Engineer: The target, a gastropod cystatin B, begins with a methionine that sits right in the site our antibody Fv is modelled to cover.

Target sequence: MCGGATEVKSATEEVQKLCNEVREALQTQAGRTFGAYKAISFRSQVVAGTNYFVKVQVDENDEHFHLRIFAPLPYTNSPPSLAGYQTGHTAASDLDYFDAK

Starting design: VH: EVQLVQSGAEVKKPGESLKISCKGSGYSFDKAFIGWVRQMPGKGLEWMGMIDFKFGDTYYSEKFKVQVTISADKSISTAYLQWSSLKASDTAMYYCAREGGSGNELEEYWGQGTLVTVSS VL: DIVMTQTPLSLSVTPGQPASISCRSSQSLVDLAGETLLHWYLQKPGQSPQLLIYEVSNRYSGVPDRFSGSGSGTDFTLKISRVEAEDVGVYYCMQYLQLPATFGQGTKVEIK

Predicted structure:
């Protein structure tokens, strides 16, 4: 147990909520408003807090973004934040660790 | 086939330095975390810390943060655990372990352990 | 740090009989994604630890189905439906909800 990333899992209602919390920031940073916004799959990585890597469908044409969402430790009372994102993915893309922007 | 091979047993005196290694093979290590676990004689398991091979970020249990240094050399797929000045209380078995990576499935591998004996 | 408490610390079992090990955490192990990050390990005599059960109830690859995990929040249980000689060793629960990862004290399982 080295604290690496978990296996990729289907997104849950809770994961969709995490994505919703960063939607406005993502749309601002990407310069774009999404018609669809559905979390498909995710994996997590425990650090000083937790990084969530989430595959999100953003339109009906198989366009997916990969999000990196940082969730601080609960006692900090700080909300999750968008740490980075990648564009140009599909449903079939591997969901790998990637650097914060 | 993935393997983690640790360096051999060590017998040291208090105050000496030591660097033990954990070498991986059979998998890409550029996306791997390597963790270190201590087991004192007759005792349970203690997580010490970990390193992200890709970016070199290290994370320590506060108990061990000033006692050891965790490092890596990506070019030879090797993680290290290092003491600048050993104490008798450092006598223990030390394991490295790897979880996750680029695949979609959970994979976990452990080294065979390195016994470190520190006595005057 | 999250404290993990195992009971019993030692267990002597007649071959073929069931065994049950309890683990309690000092706080909930549920993360923001709704996953419960509690794992079970076995260390057989003279061997490295090996993963048995991850995220409460999922058997790791190659683990026999006589091993099962259950629980929620802060209270967890590992069960062995019929103990075999190869099951001898020390069992640890471990949380990985937050750093540092922490283990229970271990439960030594022996055949009597």
């Amino acid at each position: 147990m080295c604290g690496g990333a978990t296996e990729v899992k289907s997104a849950t209602e809770e994961v969709q909520k995490l994505c919703n919390e960063v939607r406005e920031a993502l749309q601002t940073q990407a310069g774009r408003t999404f018609g669809a916004y559905k979390a498909i799959s995710f994996r997590s990585q425990v650090v000083a807090g937790t990084n969530y890597f989430v595959k999100v469908q953003v339109d009906e044409n198989d366009e997916h973004f990969h999000l990196r969402i940082f969730a601080p430790l609960p006692y900090t009372n700080s909300p999750p934040s968008l740490a980075g994102y990648q564009t140009g993915h599909t449903a079939a893309s591997d969901l790998d660790y990637f650097d914060a922007k | 086939e993935v393997q983690l091979v640790q360096s051999g047993a060590e017998v040291k005196k208090p105050g000496e330095s030591l660097k033990i290694s954990c070498k991986g093979s059979g998998y890409s290590f550029d996306k791997a975390f390597i963790g270190w676990v201590r087991q004192m004689p007759g005792k349970g398991l203690e997580w010490m810390g970990m390193i992200d091979f890709k970016f070199g970020d290290t994370y320590y249990s506060e108990k061990f943060k000033v006692q050891v240094t965790i490092s890596a050399d990506k070019s030879i797929s090797t993680a290290y655990l290092q003491w600048s000045s050993l104490k008798a209380s450092d006598t223990a078995m030390y394991y490295c372990a790897r979880e996750g990576g680029s695949g979609n499935e959970l994979e976990e591998y452990w080294g065979q352990g390195t016994l470190v004996t520190v006595s005057s | 740090d999250i404290v993990m408490t195992q009971t019993p610390l030692s267990l002597s079992v007649t071959p073929g009989q069931p065994a049950s090990i309890s683990c309690r955490s000092s706080q909930s192990l549920v993360d923001l994604a709704g996953e419960t990050l509690l794992h079970w390990y076995l260390q057989k005599p003279g061997q490295s630890p090996q993963l048995l059960i991850y995220e409460v109830s999922n058997r790791y690859s190659g683990v026999p189905d006589r091993f099962s995990g259950s629980g929620s929040g802060t209270d967890f249980t590992l069960k062995i439906s019929r103990v075999e000689a190869e099951d001898v060793g020390v069992y640890y629960c471990m949380q990985y909800l937050q750093l540092p990862a922490t283990f229970g004290q271990g439960t030594k399982v022996e055949i009597k």

How do they meet?

Analyst: All structures and binding effects here are computed from modelled interfaces, not measured. Numbering runs sequentially along each chain. That methionine, target M1, lies against heavy-chain E99 and light-chain M94. The heavy-chain CDR-H2 loop reaches target Y97 and D99, while light-chain CDR-L1 covers target K9, L18, F42 and Y52. Each trial is compared with the reference, the best design so far.

Engineer: Assume we swap G to S at heavy-chain position 101. Is binding predicted to drop?

Analyst: No, it is predicted to stay level, so the reference stands. This CDR-H3 glycine has no stable contact, whereas serine hydrogen-bonds to target R43 and the T6 backbone. Heavy-chain N104 loses its backbone hydrogen bond to target V8, which may cancel the gain.

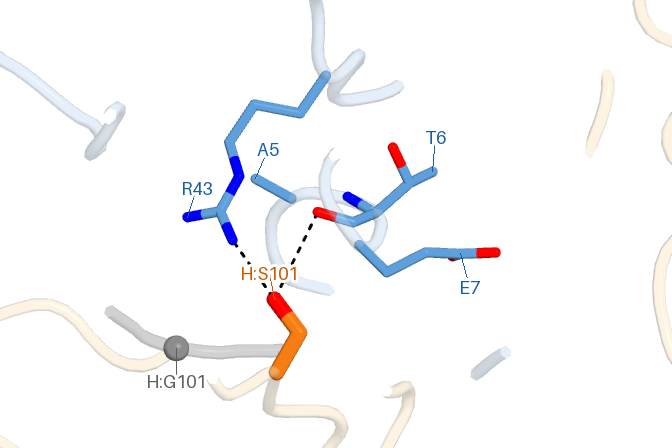
Heavy-chain G to S at position 101, with the old residue overlaid in gray, the new in orange, and target A5, T6, E7 and R43 in blue. These views use one predicted model apiece and draw its polar contacts as dashes; some don't hold up in repeat predictions, and the text doesn't count them.

Engineer: Predict how N to L at heavy-chain position 104, with L to W at light-chain position 32, affects complex formation.

Analyst: It is predicted to be strongly disfavoured, and both swaps are dropped. In the reference, heavy-chain N104 touches target V8, and light-chain L32 rests on target L18 and hydrogen-bonds through its backbone to Y52. The variant cannot be placed reliably, so its contacts offer no explanation and neither swap can be singled out.

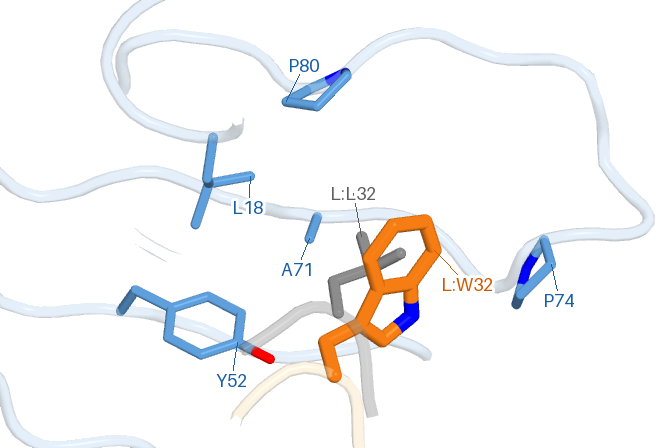
Light-chain L to W at position 32, with target L18, Y52, A71, P74 and P80.

Engineer: Is Y to T at light-chain position 96 predicted to give weaker binding?

Analyst: No, comparable binding is expected, and the reference is unchanged. This CDR-L3 tyrosine lies against target G3 and V46, while the smaller threonine meets M1 and C2, apparently an even trade.

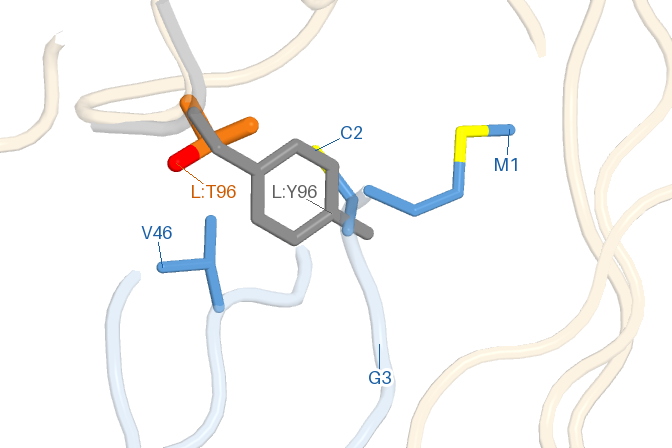
Light-chain Y to T at position 96, with target M1, C2, G3 and V46.

Engineer: Does Y to M at that same position weaken or strengthen the association?

Analyst: It is predicted to strengthen it, and this becomes the reference. Methionine only grazes target M1, C2, G3 and V46, so contacts don't explain the gain. Since threonine brings no benefit, removing the ring seems insufficient; a flexible, nonpolar chain may suit the space better.

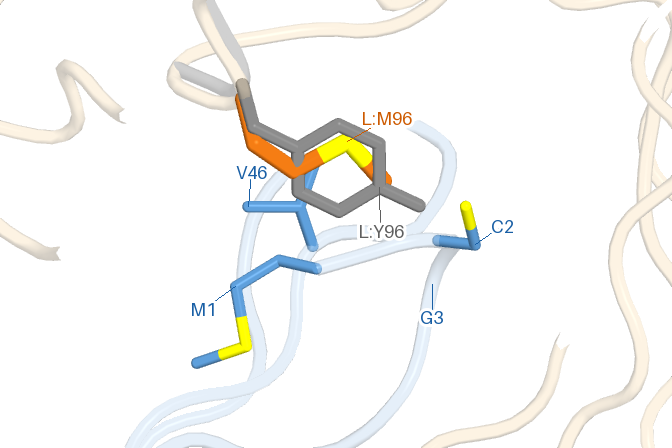
Light-chain Y to M at position 96, with target M1, C2, G3 and V46.

Engineer: Suppose we introduce L to F at light-chain position 37. Is binding predicted to fall?

Analyst: No, it is predicted to rise, and the swap is kept. Leucine in this CDR-L1 position hardly reaches target V46. Phenylalanine sits against both T6 and V46, and heavy-chain E99 gains contact with target G3. The larger ring plausibly fills a gap.

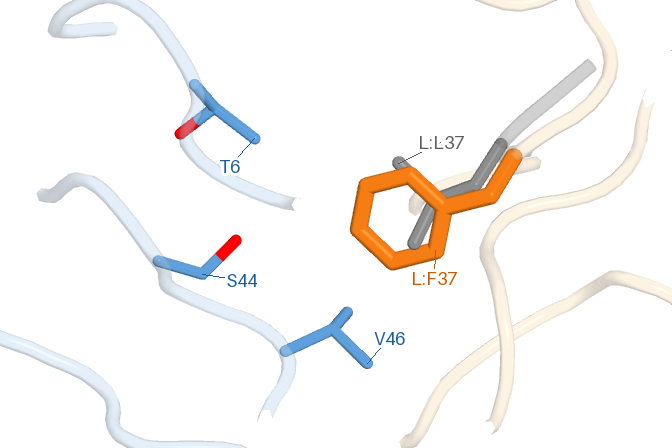
Light-chain L to F at position 37, with target T6, S44 and V46.

Engineer: What is the prediction for F to Y at heavy-chain position 55?

Analyst: Complex formation is predicted to be disfavoured, so phenylalanine stays. This CDR-H2 ring trades target F98 for Y97 while keeping D99. Contacts gained elsewhere, with target V47 and C2, don't compensate. Perhaps the added hydroxyl shifts the ring away from a useful aromatic partner.

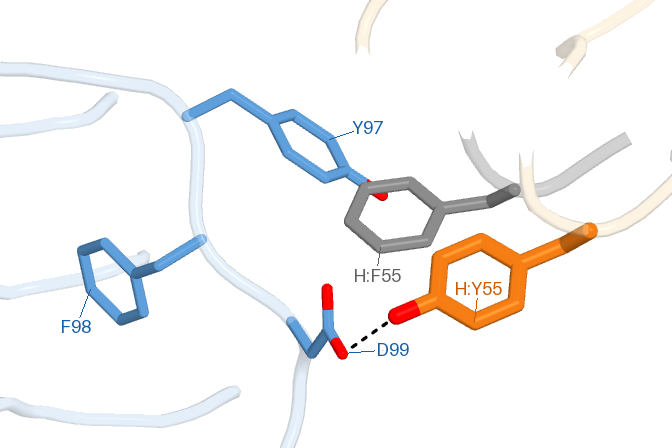
Heavy-chain F to Y at position 55, with target Y97, F98 and D99.

Engineer: Should we expect F to W at heavy-chain position 33 to bind less well than the reference?

Analyst: No, similar binding is expected, and the swap is not adopted. In CDR-H1, phenylalanine touches target G3 and Q45, while tryptophan spans A5, Q45 and Y97. Heavy-chain D52 also gains a hydrogen bond to target Q45, yet the wider reach brings no clear advantage.

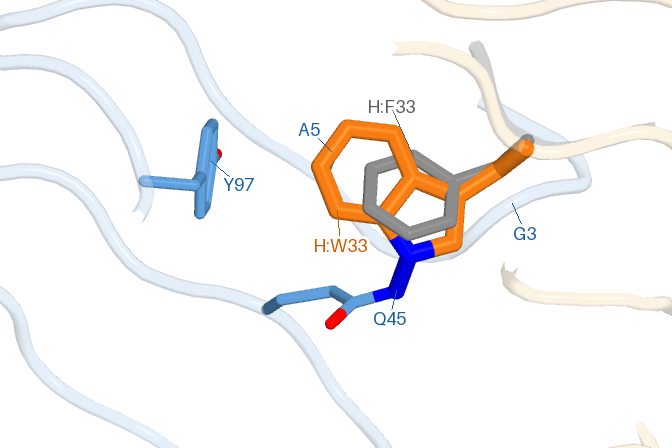
Heavy-chain F to W at position 33, with target G3, A5, Q45 and Y97.

Engineer: Do light-chain L to F at position 32 and M to W at position 94 together weaken or strengthen the association?

Analyst: They are predicted to weaken it greatly, and neither is kept. Position 32 still meets target L18, but position 94, in CDR-L3, keeps target M1 and loses C2. Despite some gains elsewhere, heavy-chain contacts with target C2, G3 and F98 disappear. The extra bulk may displace the target's N-terminus. Both trials that enlarge light-chain L32 fare badly, though neither isolates it.

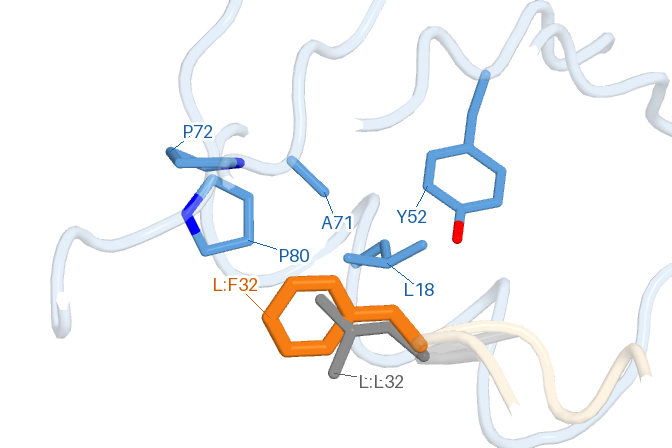
Light-chain L to F at position 32, with target L18, Y52, A71, P72 and P80.

Engineer: Assume Y to T at heavy-chain position 59. Does predicted binding drop?

Analyst: No, it is predicted to stay level, and the reference holds. The CDR-H2 tyrosine leans on target V47, while threonine finds no lasting partner, suggesting that this contact is dispensable.

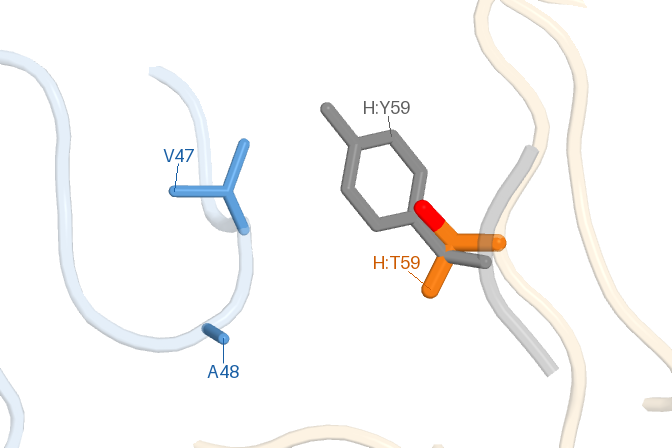
Heavy-chain Y to T at position 59, with target V47 and A48.

Engineer: Predict the effect of L to S at light-chain position 97.

Analyst: Complex formation is predicted to be essentially unaffected, so serine is not carried forward. Either residue only brushes target V46 and T50 from CDR-L3, and contacts elsewhere are both gained and lost. A large nonpolar side chain seems unnecessary here.

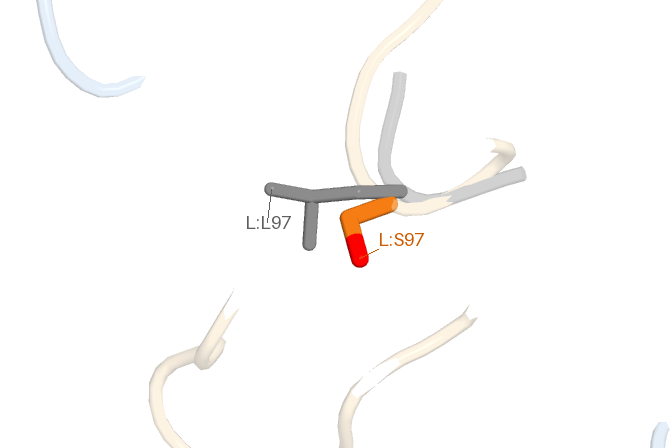
Light-chain L to S at position 97, with no target residue near enough to draw.

Engineer: Would light-chain D to N at position 31 plus L to V at position 97 be expected to give weaker binding?

Analyst: No, better binding is predicted, and both enter the reference. In CDR-L1, aspartate touches and hydrogen-bonds to target Y52; asparagine keeps only the packing. Valine, like leucine, skims target V46 and T50. Light-chain M96 gains target C2, but target E7 loses light-chain Y54 and ends up near the like-charged light-chain E55. These contacts don't readily explain the improvement, and neither swap can take sole credit.

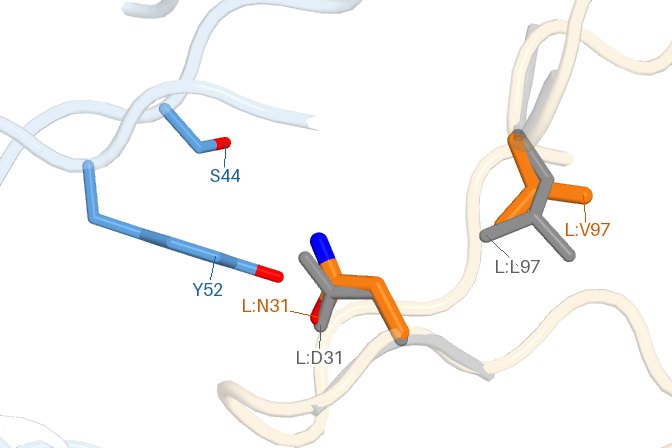
Light-chain D to N at position 31 and L to V at position 97, with target S44 and Y52.

Engineer: Does G to E at heavy-chain position 103 weaken or strengthen the association?

Analyst: Neither, by prediction, so glycine remains. It scarcely meets target V8 and R43 from CDR-H3. Glutamate lies against V8 and forms a backbone hydrogen bond with it, and heavy-chain K31 gains a salt bridge to target D96. However, the glutamate also presses on target D94, where repulsion may offset those gains.

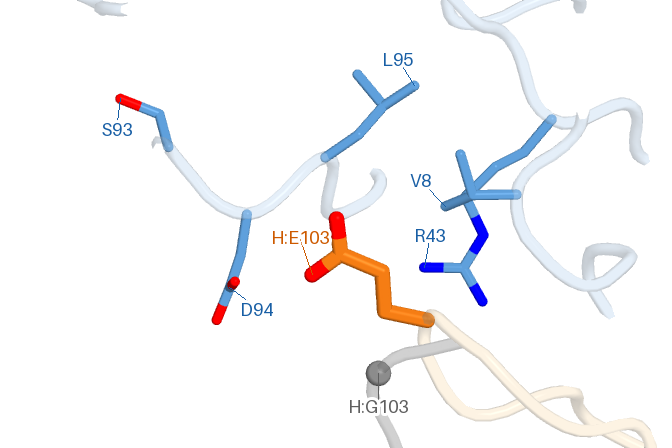
Heavy-chain G to E at position 103, with target V8, R43 and D94.

Engineer: If we swap S to T at heavy-chain position 102, is binding predicted to drop?

Analyst: No, it is predicted to hold steady, and the reference stays. Neither CDR-H3 residue engages the target consistently, so the extra methyl probably has nothing to rest on. Heavy-chain E108 picks up target M1 without evident benefit.

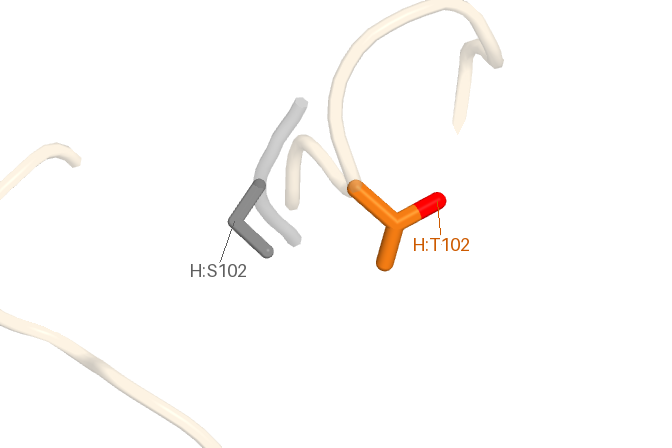
Heavy-chain S to T at position 102, with no target residue near enough to draw.

Engineer: Predict what N to K at light-chain position 31 does to complex formation.

Analyst: It is predicted to be strongly disfavoured, so asparagine is retained. Asparagine rests on target Y52, whereas lysine touches and hydrogen-bonds to T50 instead. Light-chain L32 loses its backbone hydrogen bond to target Y52, and heavy-chain contacts around target C2 rearrange. The long, positive side chain may unseat the loop from Y52, which the shorter aspartate and asparagine both contact.

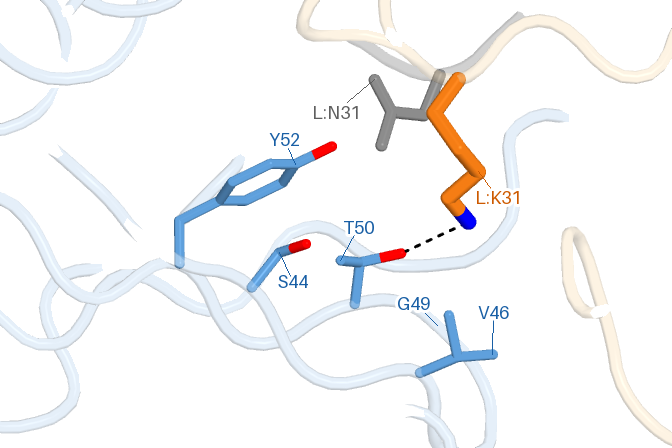
Light-chain N to K at position 31, with target S44, V46, T50 and Y52.

Engineer: Would A to Y at heavy-chain position 32 be expected to bind less well?

Analyst: No, comparable binding is expected, and the swap is set aside. The CDR-H1 alanine just reaches target Y97, and tyrosine makes no persistent contact, so its ring appears unused. Contacts added elsewhere with target C2 make no clear difference.

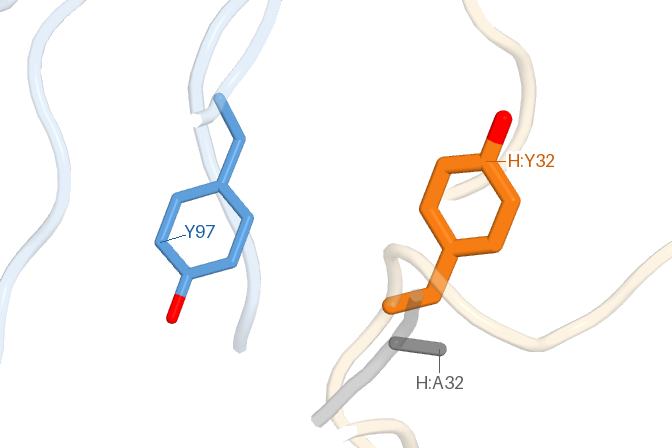
Heavy-chain A to Y at position 32, with target Y97.

Engineer: Which design comes out best overall?

Analyst: The one with four light-chain swaps: D to N at position 31, L to F at position 37, Y to M at position 96 and L to V at position 97. It is predicted to bind far better than the start, with a confidently modelled interface.

Its sequence: VH: EVQLVQSGAEVKKPGESLKISCKGSGYSFDKAFIGWVRQMPGKGLEWMGMIDFKFGDTYYSEKFKVQVTISADKSISTAYLQWSSLKASDTAMYYCAREGGSGNELEEYWGQGTLVTVSS VL: DIVMTQTPLSLSVTPGQPASISCRSSQSLVNLAGETFLHWYLQKPGQSPQLLIYEVSNRYSGVPDRFSGSGSGTDFTLKISRVEAEDVGVYYCMQMVQLPATFGQGTKVEIK

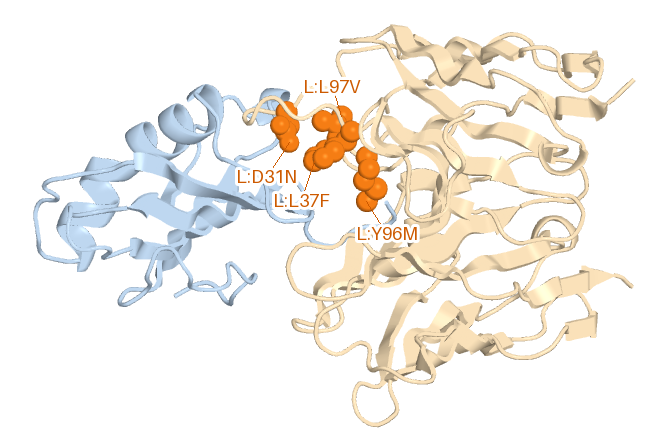
The whole final complex, with the target in pale blue, the binder in pale orange and the changed side chains as orange spheres.

Engineer: So what does this target want from a binder?

Analyst: The predictions favour enclosing its N-terminal M1, C2 and G3 between both chains, using flexible light-chain M94 and M96 alongside heavy-chain E99, L106 and W110. They favour phenylalanine at light-chain position 37, against target T6 and V46, and at heavy-chain position 55, against target F98.

Around target Y52 and L18, the preferred design has a short polar residue at light-chain position 31 and leucine at 32. It also pairs acidic light-chain E35 and E55 with target K9, though no trial tests those salt bridges.

The predictions argue against lysine at light-chain position 31, tyrosine at heavy-chain position 55, and the paired swaps that put an aromatic ring at light-chain position 32. Heavy-chain positions 32, 33, 59 and 101 to 103 tolerate the swaps tried without improving, so an added contact alone is no reason to expect tighter binding.